A binder at this site on a beta/gamma crystallin from Actinomycetes has to grip a fairly flat stretch of β-strand built from small, polar and acidic residues, with a little exposed hydrophobic surface. Such a surface offers backbone groups for hydrogen bonding and shallow patches for side chains to cover. The binder here is a nanobody of 124 residues. All structures and binding effects below are computed predictions, and none comes from an experiment.

Target sequence: MRRTATALGCLALATALPVASAAPAQAAQGTLTVGFQRFENPSGCYTASLWPMSVQNDADTRAVVYSGPDCTGEQVGVVEPGESGVFEFGTSVRID

Starting nanobody: QVQLQESGGGLVQPGGSLRLSCAASGRIDSSRGMGWFRQAPGKGREFVASILLLGGFIDYTDSVKGRFTISRDNAKNTMYLQMNNLKPEDTATYYCARASRTIISRNEEKYDHWGQGTQVTVSS

Computed backbone of the complex, before any changes:
């Protein structure tokens, strides 16, 4: 006797693909400073122009520091709102 | 193991000045952030100032800007807080602290070593 309870499985596959209505991405409010460059209301990924990478987070969301450019590689640090730091193995920072 | 010792507290009249010192009794990684916090009776411990020499970062709470100056002398393994134009609301126990990373933060949870405190009393 085969299990017939998987009519749920077939329906779930057909109906479990939510096309997420993309809400507009919200930029962080405030200023993210990477090296000497300031970014108002930042959103996305910022690659450092100088070594060692410095990050000052005067925005309202956390910034995540990555080892590779364009927020690739490993996460090597986090800069919370109101924090500042230096990351000798950091190359880029993401803030959303 | 690092131990931090504050000194320089005391009783001073409003408008007066004091200089606090925070001496370390061990190797401090000079790349770590350091800071000053204070606690008045019946209140939580609050951020005063912080410094990260690497990167040249300095931060102050708004109520002390223009009156307090934080500095650090790595050769002497010592951090300082110059406090000018002192007010009664500056009365508190002042603590120095070392950050767990190469950061500065207003959040005391980001600091992993603390001094025992020095009392500052501003009273006429």
């Amino acid at each position: 006797m085969r299990r017939t309870a998987t009519a749920l499985g077939c329906l779930a596959l057909a109906t479990a693909l939510p096309v997420a209505s993309a809400a507009p991405a919200q930029a962080a409010q405030g200023t993210l400073t990477v090296g000497f460059q300031r970014f108002e209301n930042p959103s996305g990924c910022y690659t450092a122009s100088l070594w060692p990478m410095s990050v000052q987070n005067d925005a309202d969301t956390r910034a995540v520091v990555y080892s590779g450019p364009d927020c690739t590689g490993e996460q090597v640090g986090v800069v919370e709102p109101g924090e500042s730091g230096v990351f000798e193995f950091g190359t880029s920072v993401r803030i959303d | 193991q690092v131990q931090l010792q504050e000194s320089g507290g005391g009783l001073v009249q409003p408008g007066g000045s004091l200089r606090l010192s925070c001496a370390a009794s061990g190797r401090i990684d000079s790349s770590r952030g350091m800071g000053w916090f204070r606690q008045a009776p019946g209140k939580g411990r609050e951020f005063v100032a912080s410094i990260l020499l690497l990167g040249g970062f300095i931060d102050y709470t708004d109520s002390v800007k223009g009156r307090f100056t934080i500095s650090r002398d790595n050769a002497k393994n010592t951090m300082y807080l110059q406090m000018n134009n002192l007010k009664p609301e500056d009365t508190a126990t002042y603590y120095c602290a070392r950050a767990s990373r190469t950061i500065i933060s207003r959040n005391e949870e980001k600091y992993d070593h603390w001094g025992q405190g020095t009392q500052v009393t501003v009273s006429s």

Residues are numbered sequentially along each chain, without an antibody numbering scheme. In the starting model, the binder's CDR3 pairs its backbone with target Ser84 and Val86 and makes polar contacts with Glu83, including a salt bridge from binder Lys110. CDR2 lays Leu52, Leu54 and Phe57 against the target. This design is the first lead, and each variant is compared with the current lead.

## Variant 1: I104R

Binder Ile104, in CDR3, makes a backbone-to-backbone hydrogen bond with target Ser84. According to the structural model, I104R decreases binding, so the lead stands.

Arg104 keeps that bond, packs against Ser84 and adds a hydrogen bond to the backbone of target Gly82, while binder Phe57 loses contact with Gly85. The β-branched isoleucine probably favors an extended backbone, a benefit the new contacts may not replace.

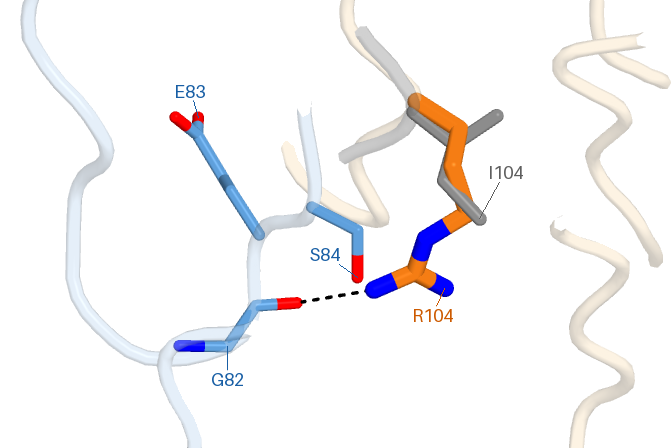
I104R beside target Gly82, Glu83 and Ser84, with the old side chain in gray, the new one in orange and target residues in blue. Each close-up shows one of several predicted models, with close polar atoms joined by dashes; some don't hold up in repeat predictions, and the text doesn't count them.

## Variant 2: I104L

I104L puts an isomer of isoleucine at the same position, opposite target Ser84. Predicted binding is greatly weakened relative to the current lead, and Ile104 stays.

The model finds no reliable placement for this variant. Leucine is similarly hydrophobic but branches one carbon farther out, which again suggests that branching near the backbone supports the strand pairing.

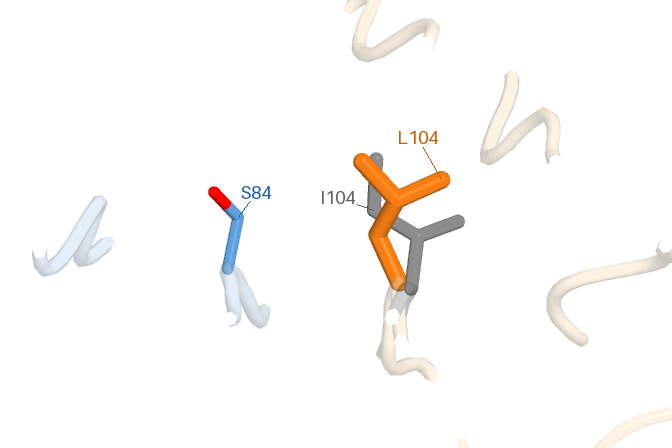
I104L with target Ser84.

## Variant 3: D59T

Binder Asp59, in CDR2, only grazes target Gly82. With D59T in place, the binder is predicted to hold the target more loosely, and the substitution is dropped.

Thr59 has no consistent contact with the target. Losing so faint a touch does not readily explain the result.

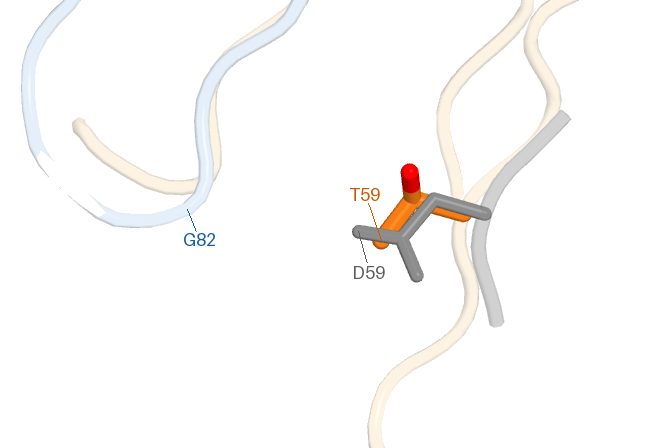
D59T near target Gly82.

## Variant 4: S105L

Binder Ser105, in CDR3, hydrogen-bonds to target Glu83 and packs against it. In the model, S105L decreases binding sharply, so serine is retained.

No dependable bound arrangement emerges. A small hydroxyl group suits a neighboring carboxylate, whereas leucine has no side-chain donor and probably crowds the charged group with hydrocarbon.

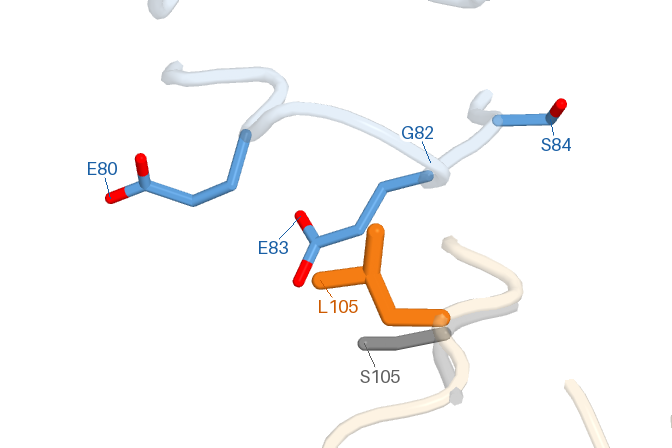
S105L laid onto the earlier design's pose, with target Glu80, Gly82, Glu83 and Ser84.

## Variant 5: F57I

Binder Phe57, in CDR2, spans target Ser54, Gln56, Ser84 and Gly85. For F57I, the computed verdict is weaker binding than the current lead, which remains unchanged.

Ile57 keeps three of those partners but no longer reaches Ser54. CDR3 changes too: binder Arg106 gains a backbone hydrogen bond with target Gly82, but Thr102 loses its hydrogen bonds to Val86 and Ile103 loses contact with Gly85. The broad ring seems to bridge two target strands and help seat the neighboring loop.

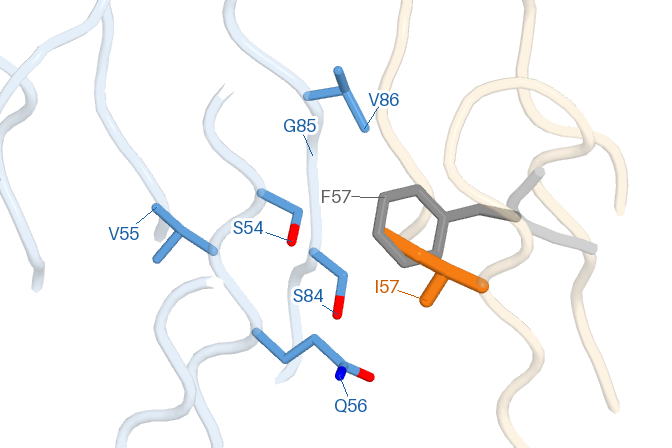
F57I with target Ser54, Gln56, Ser84 and Gly85 among the surrounding residues.

## Variant 6: I103V

Binder Ile103, in CDR3, rests on target Ser84 and Gly85. Once I103V is introduced, the binder is expected to bind less tightly, so it is not kept.

The model cannot place this variant with confidence. Valine is one carbon smaller and may lack the reach to pack well against the strand.

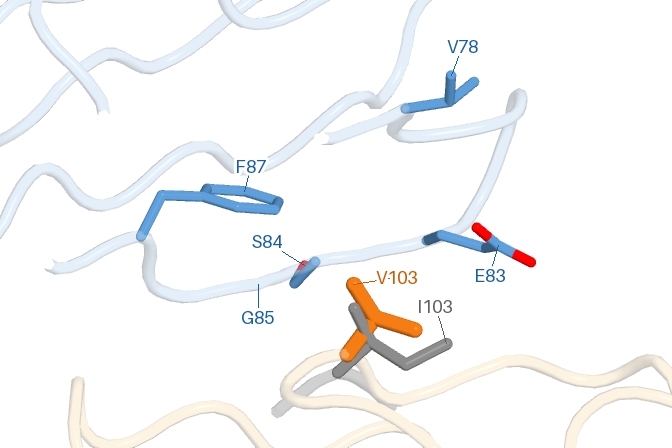
I103V with target Val78, Glu83, Ser84, Gly85 and Phe87.

## Variant 7: I28V

Binder Ile28 lies in CDR1 and has no lasting contact with the target. According to the model, I28V leaves binding essentially unaffected, and the lead keeps isoleucine.

Val28 makes no lasting contact either. A conservative substitution away from the interface presumably has little to disturb.

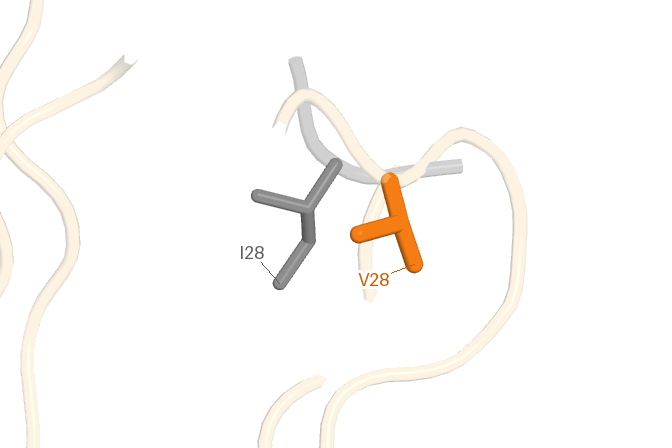
I28V, with no target residue close enough to be drawn.

## Variant 8: I103W

I103W puts a large aromatic group where binder Ile103 meets target Ser84 and Gly85. Predicted binding is weakened relative to the current lead, and the variant is set aside.

Its position on the target is uncertain. The rigid indole may be too bulky for a spot beside the paired backbones. Together with the valine result, this suggests a narrow size preference.

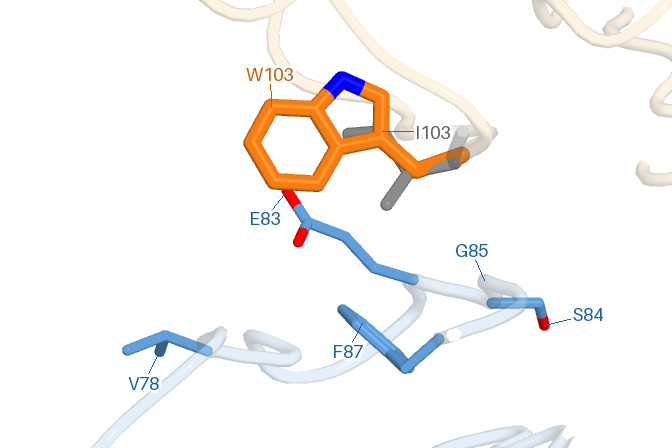
I103W with target Val78, Glu83, Ser84, Gly85 and Phe87.

## Variant 9: F57T

F57T replaces the binder ring covering target Ser54, Gln56, Ser84 and Gly85 with a small polar side chain. With this substitution, the binder is predicted to bind far more loosely, so Phe57 stays.

The model settles on no convincing complex. The order of phenylalanine, then isoleucine, then threonine suggests that this patch rewards broad nonpolar coverage, even though several of its residues are polar.

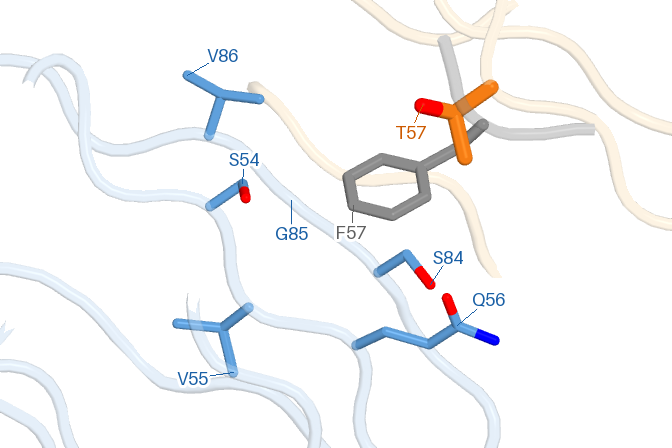
F57T laid onto the earlier design's pose, with target Ser54, Gln56, Ser84 and Gly85 among the residues shown.

## Variant 10: D59Y

D59Y places an aromatic ring where binder Asp59 brushes target Gly82. The structural model indicates a large decrease in binding, and aspartate is retained.

There is no trustworthy pose to inspect. Both replacements at this position remove a negative charge, which might support the binder's own loops, and tyrosine may also crowd the interface. The contacts alone do not settle the cause.

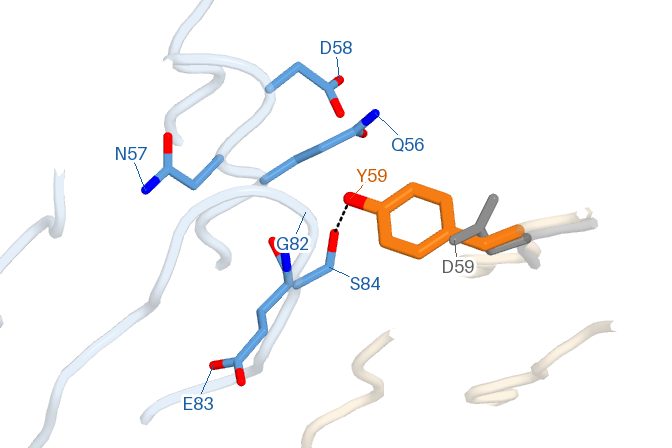
D59Y with nearby target residues including Gln56, Asp58, Gly82 and Glu83.

## Variant 11: I103L

I103L moves the branch point of binder Ile103, which packs against target Ser84 and Gly85. Predicted binding is improved relative to the current lead, and this variant becomes the new lead.

Leu103 packs against target Glu83 instead. Leucine keeps the volume that valine reduces and tryptophan exceeds, and its more distant branch may fit better along the glutamate's aliphatic stem. The same swap is strongly unfavorable in the model at position 104, a reminder that adjacent strand residues point in opposite directions and meet different surroundings.

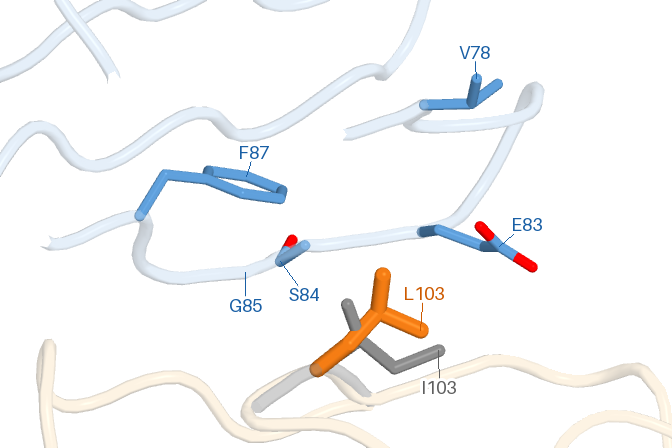
I103L with target Val78, Glu83, Ser84, Gly85 and Phe87.

## Variant 12: G55L

Binder Gly55, in CDR2, makes only glancing contact with target Val86. With G55L added to the current lead, the binder is expected to bind much more loosely, so the substitution is discarded.

Leu55 does pack against Val86, but an extra hydrophobic contact does not guarantee a better fit. Making room for a large side chain may strain the loop or its seating on the target.

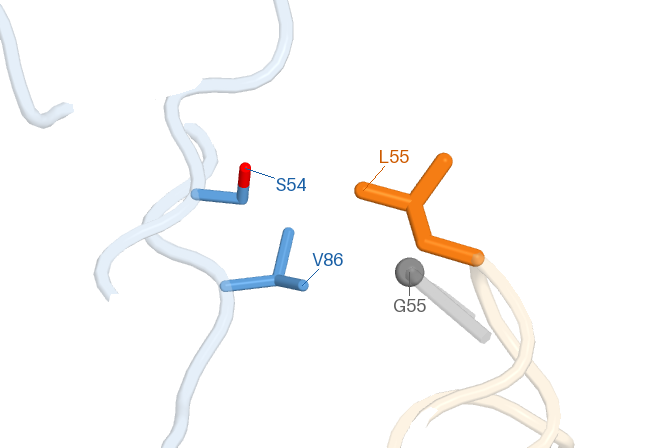
G55L with target Ser54 and Val86.

## Variant 13: G55I

G55I puts a β-branched side chain where binder Gly55 skims target Val86. According to the structural model, it decreases binding greatly, and the lead keeps glycine.

Ile55 also packs against Val86. Two differently branched side chains of equal size fare similarly, which points to bulk as the likely problem.

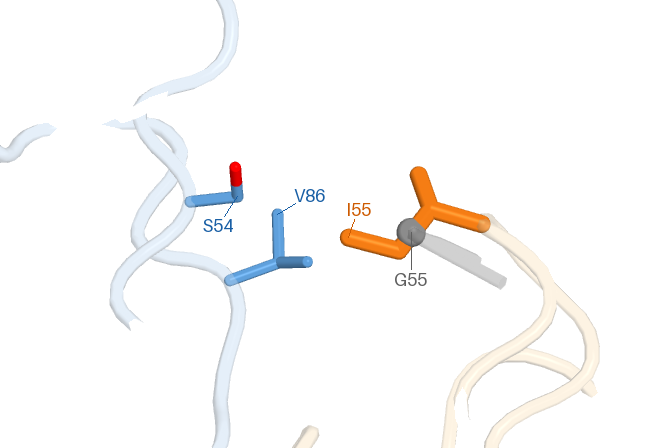
G55I with target Ser54 and Val86.

## Variant 14: T102M

In the current lead, binder Thr102 in CDR3 makes a backbone-to-backbone hydrogen bond with target Val86. The computed verdict on T102M is stronger binding, so it joins I103L in the new lead.

Met102 preserves the backbone bond and also packs against target Glu88. Its long, flexible side chain can probably lie along the glutamate's nonpolar carbons, extending the interface without upsetting the strand pairing.

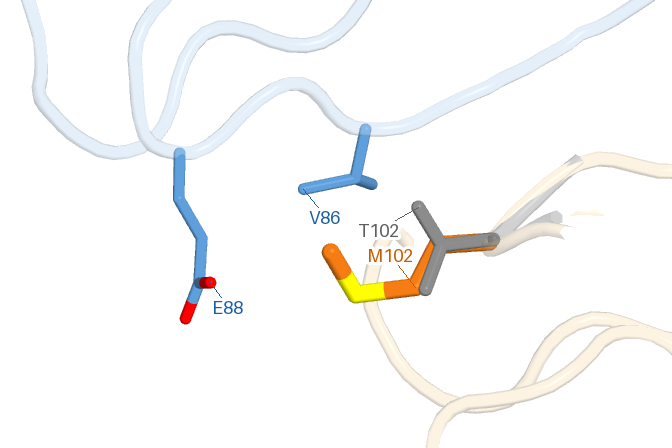
T102M with target Val86 and Glu88.

## Variant 15: G55A

G55A adds just a methyl group to binder Gly55, which lightly touches target Val86. With it in place, the binder is predicted to bind about as before, and the lead is unchanged.

Ala55 likewise only brushes Val86. Binder Met102 gains packing against that valine while Leu54 loses it, perhaps an even trade. Tolerance of alanine suggests that the position needs a small residue rather than glycine specifically.

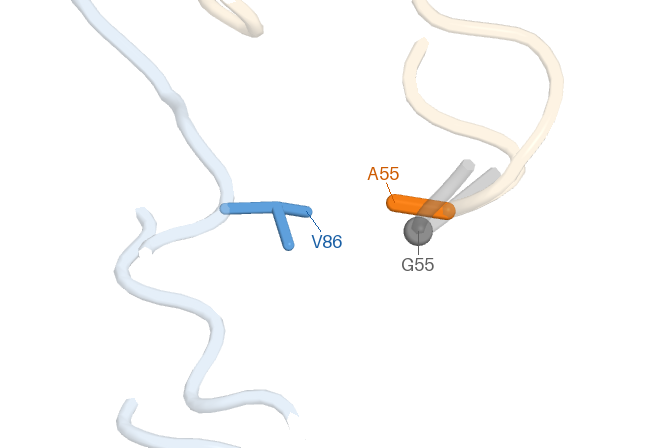
G55A with target Val86.

## Variant 16: L52N

Binder Leu52, in CDR2, packs against target Gly85. In the model, L52N causes a large decrease in binding, so leucine stays.

The variant has no well-defined bound position. Glycine leaves the target's backbone open to a close nonpolar contact, and an amide there would probably give up water without finding good hydrogen-bond partners.

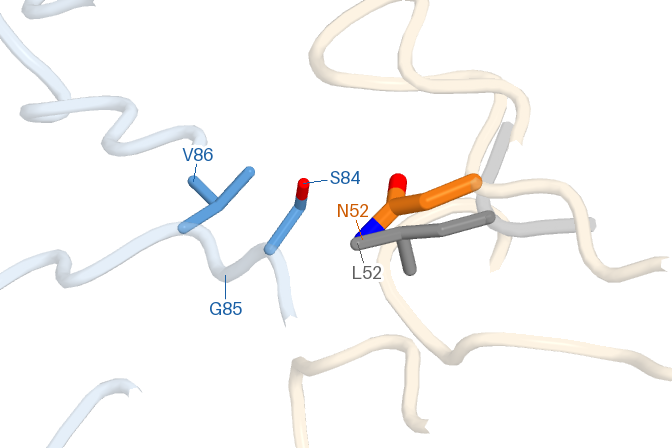
L52N with target Ser84, Gly85 and Val86.

## What the target asks of a binder

The best design carries T102M/I103L. It is predicted to bind far better than the starting nanobody, although confidence in its modelled interface is only moderate.

Final nanobody: QVQLQESGGGLVQPGGSLRLSCAASGRIDSSRGMGWFRQAPGKGREFVASILLLGGFIDYTDSVKGRFTISRDNAKNTMYLQMNNLKPEDTATYYCARASRMLISRNEEKYDHWGQGTQVTVSS

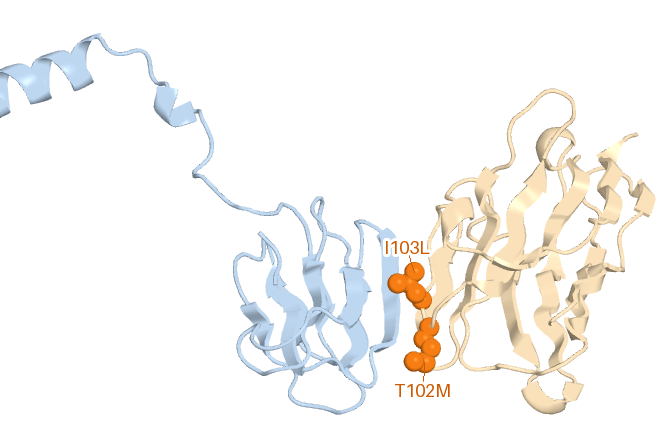
The whole final complex, with the target in pale blue, the binder in pale orange and the side chains that differ from the start as orange spheres.

The predictions favor a CDR3 that pairs with the target's strand, through backbone hydrogen bonds from binder position 102 to Val86 and from 104 to Ser84. Among the side chains tried, they prefer methionine at 102 to reach target Glu88, leucine at 103 against Glu83 and β-branched isoleucine at 104. Small, polar Ser105 hydrogen-bonds to Glu83, and the untested Lys110 retains its salt bridge to the same residue.

In CDR2, the predictions favor aromatic Phe57 across target Ser54, Gln56, Ser84 and Gly85, and nonpolar Leu52 over Gly85, with the untested Leu54 resting on Val86. Position 55 does best with glycine or alanine, and position 59 with aspartate despite its faint contact. The predictions argue against bulk at binder positions 55 and 105, polar replacements at 52 and 57, a smaller or much larger side chain at 103, and loss of β-branching at 104.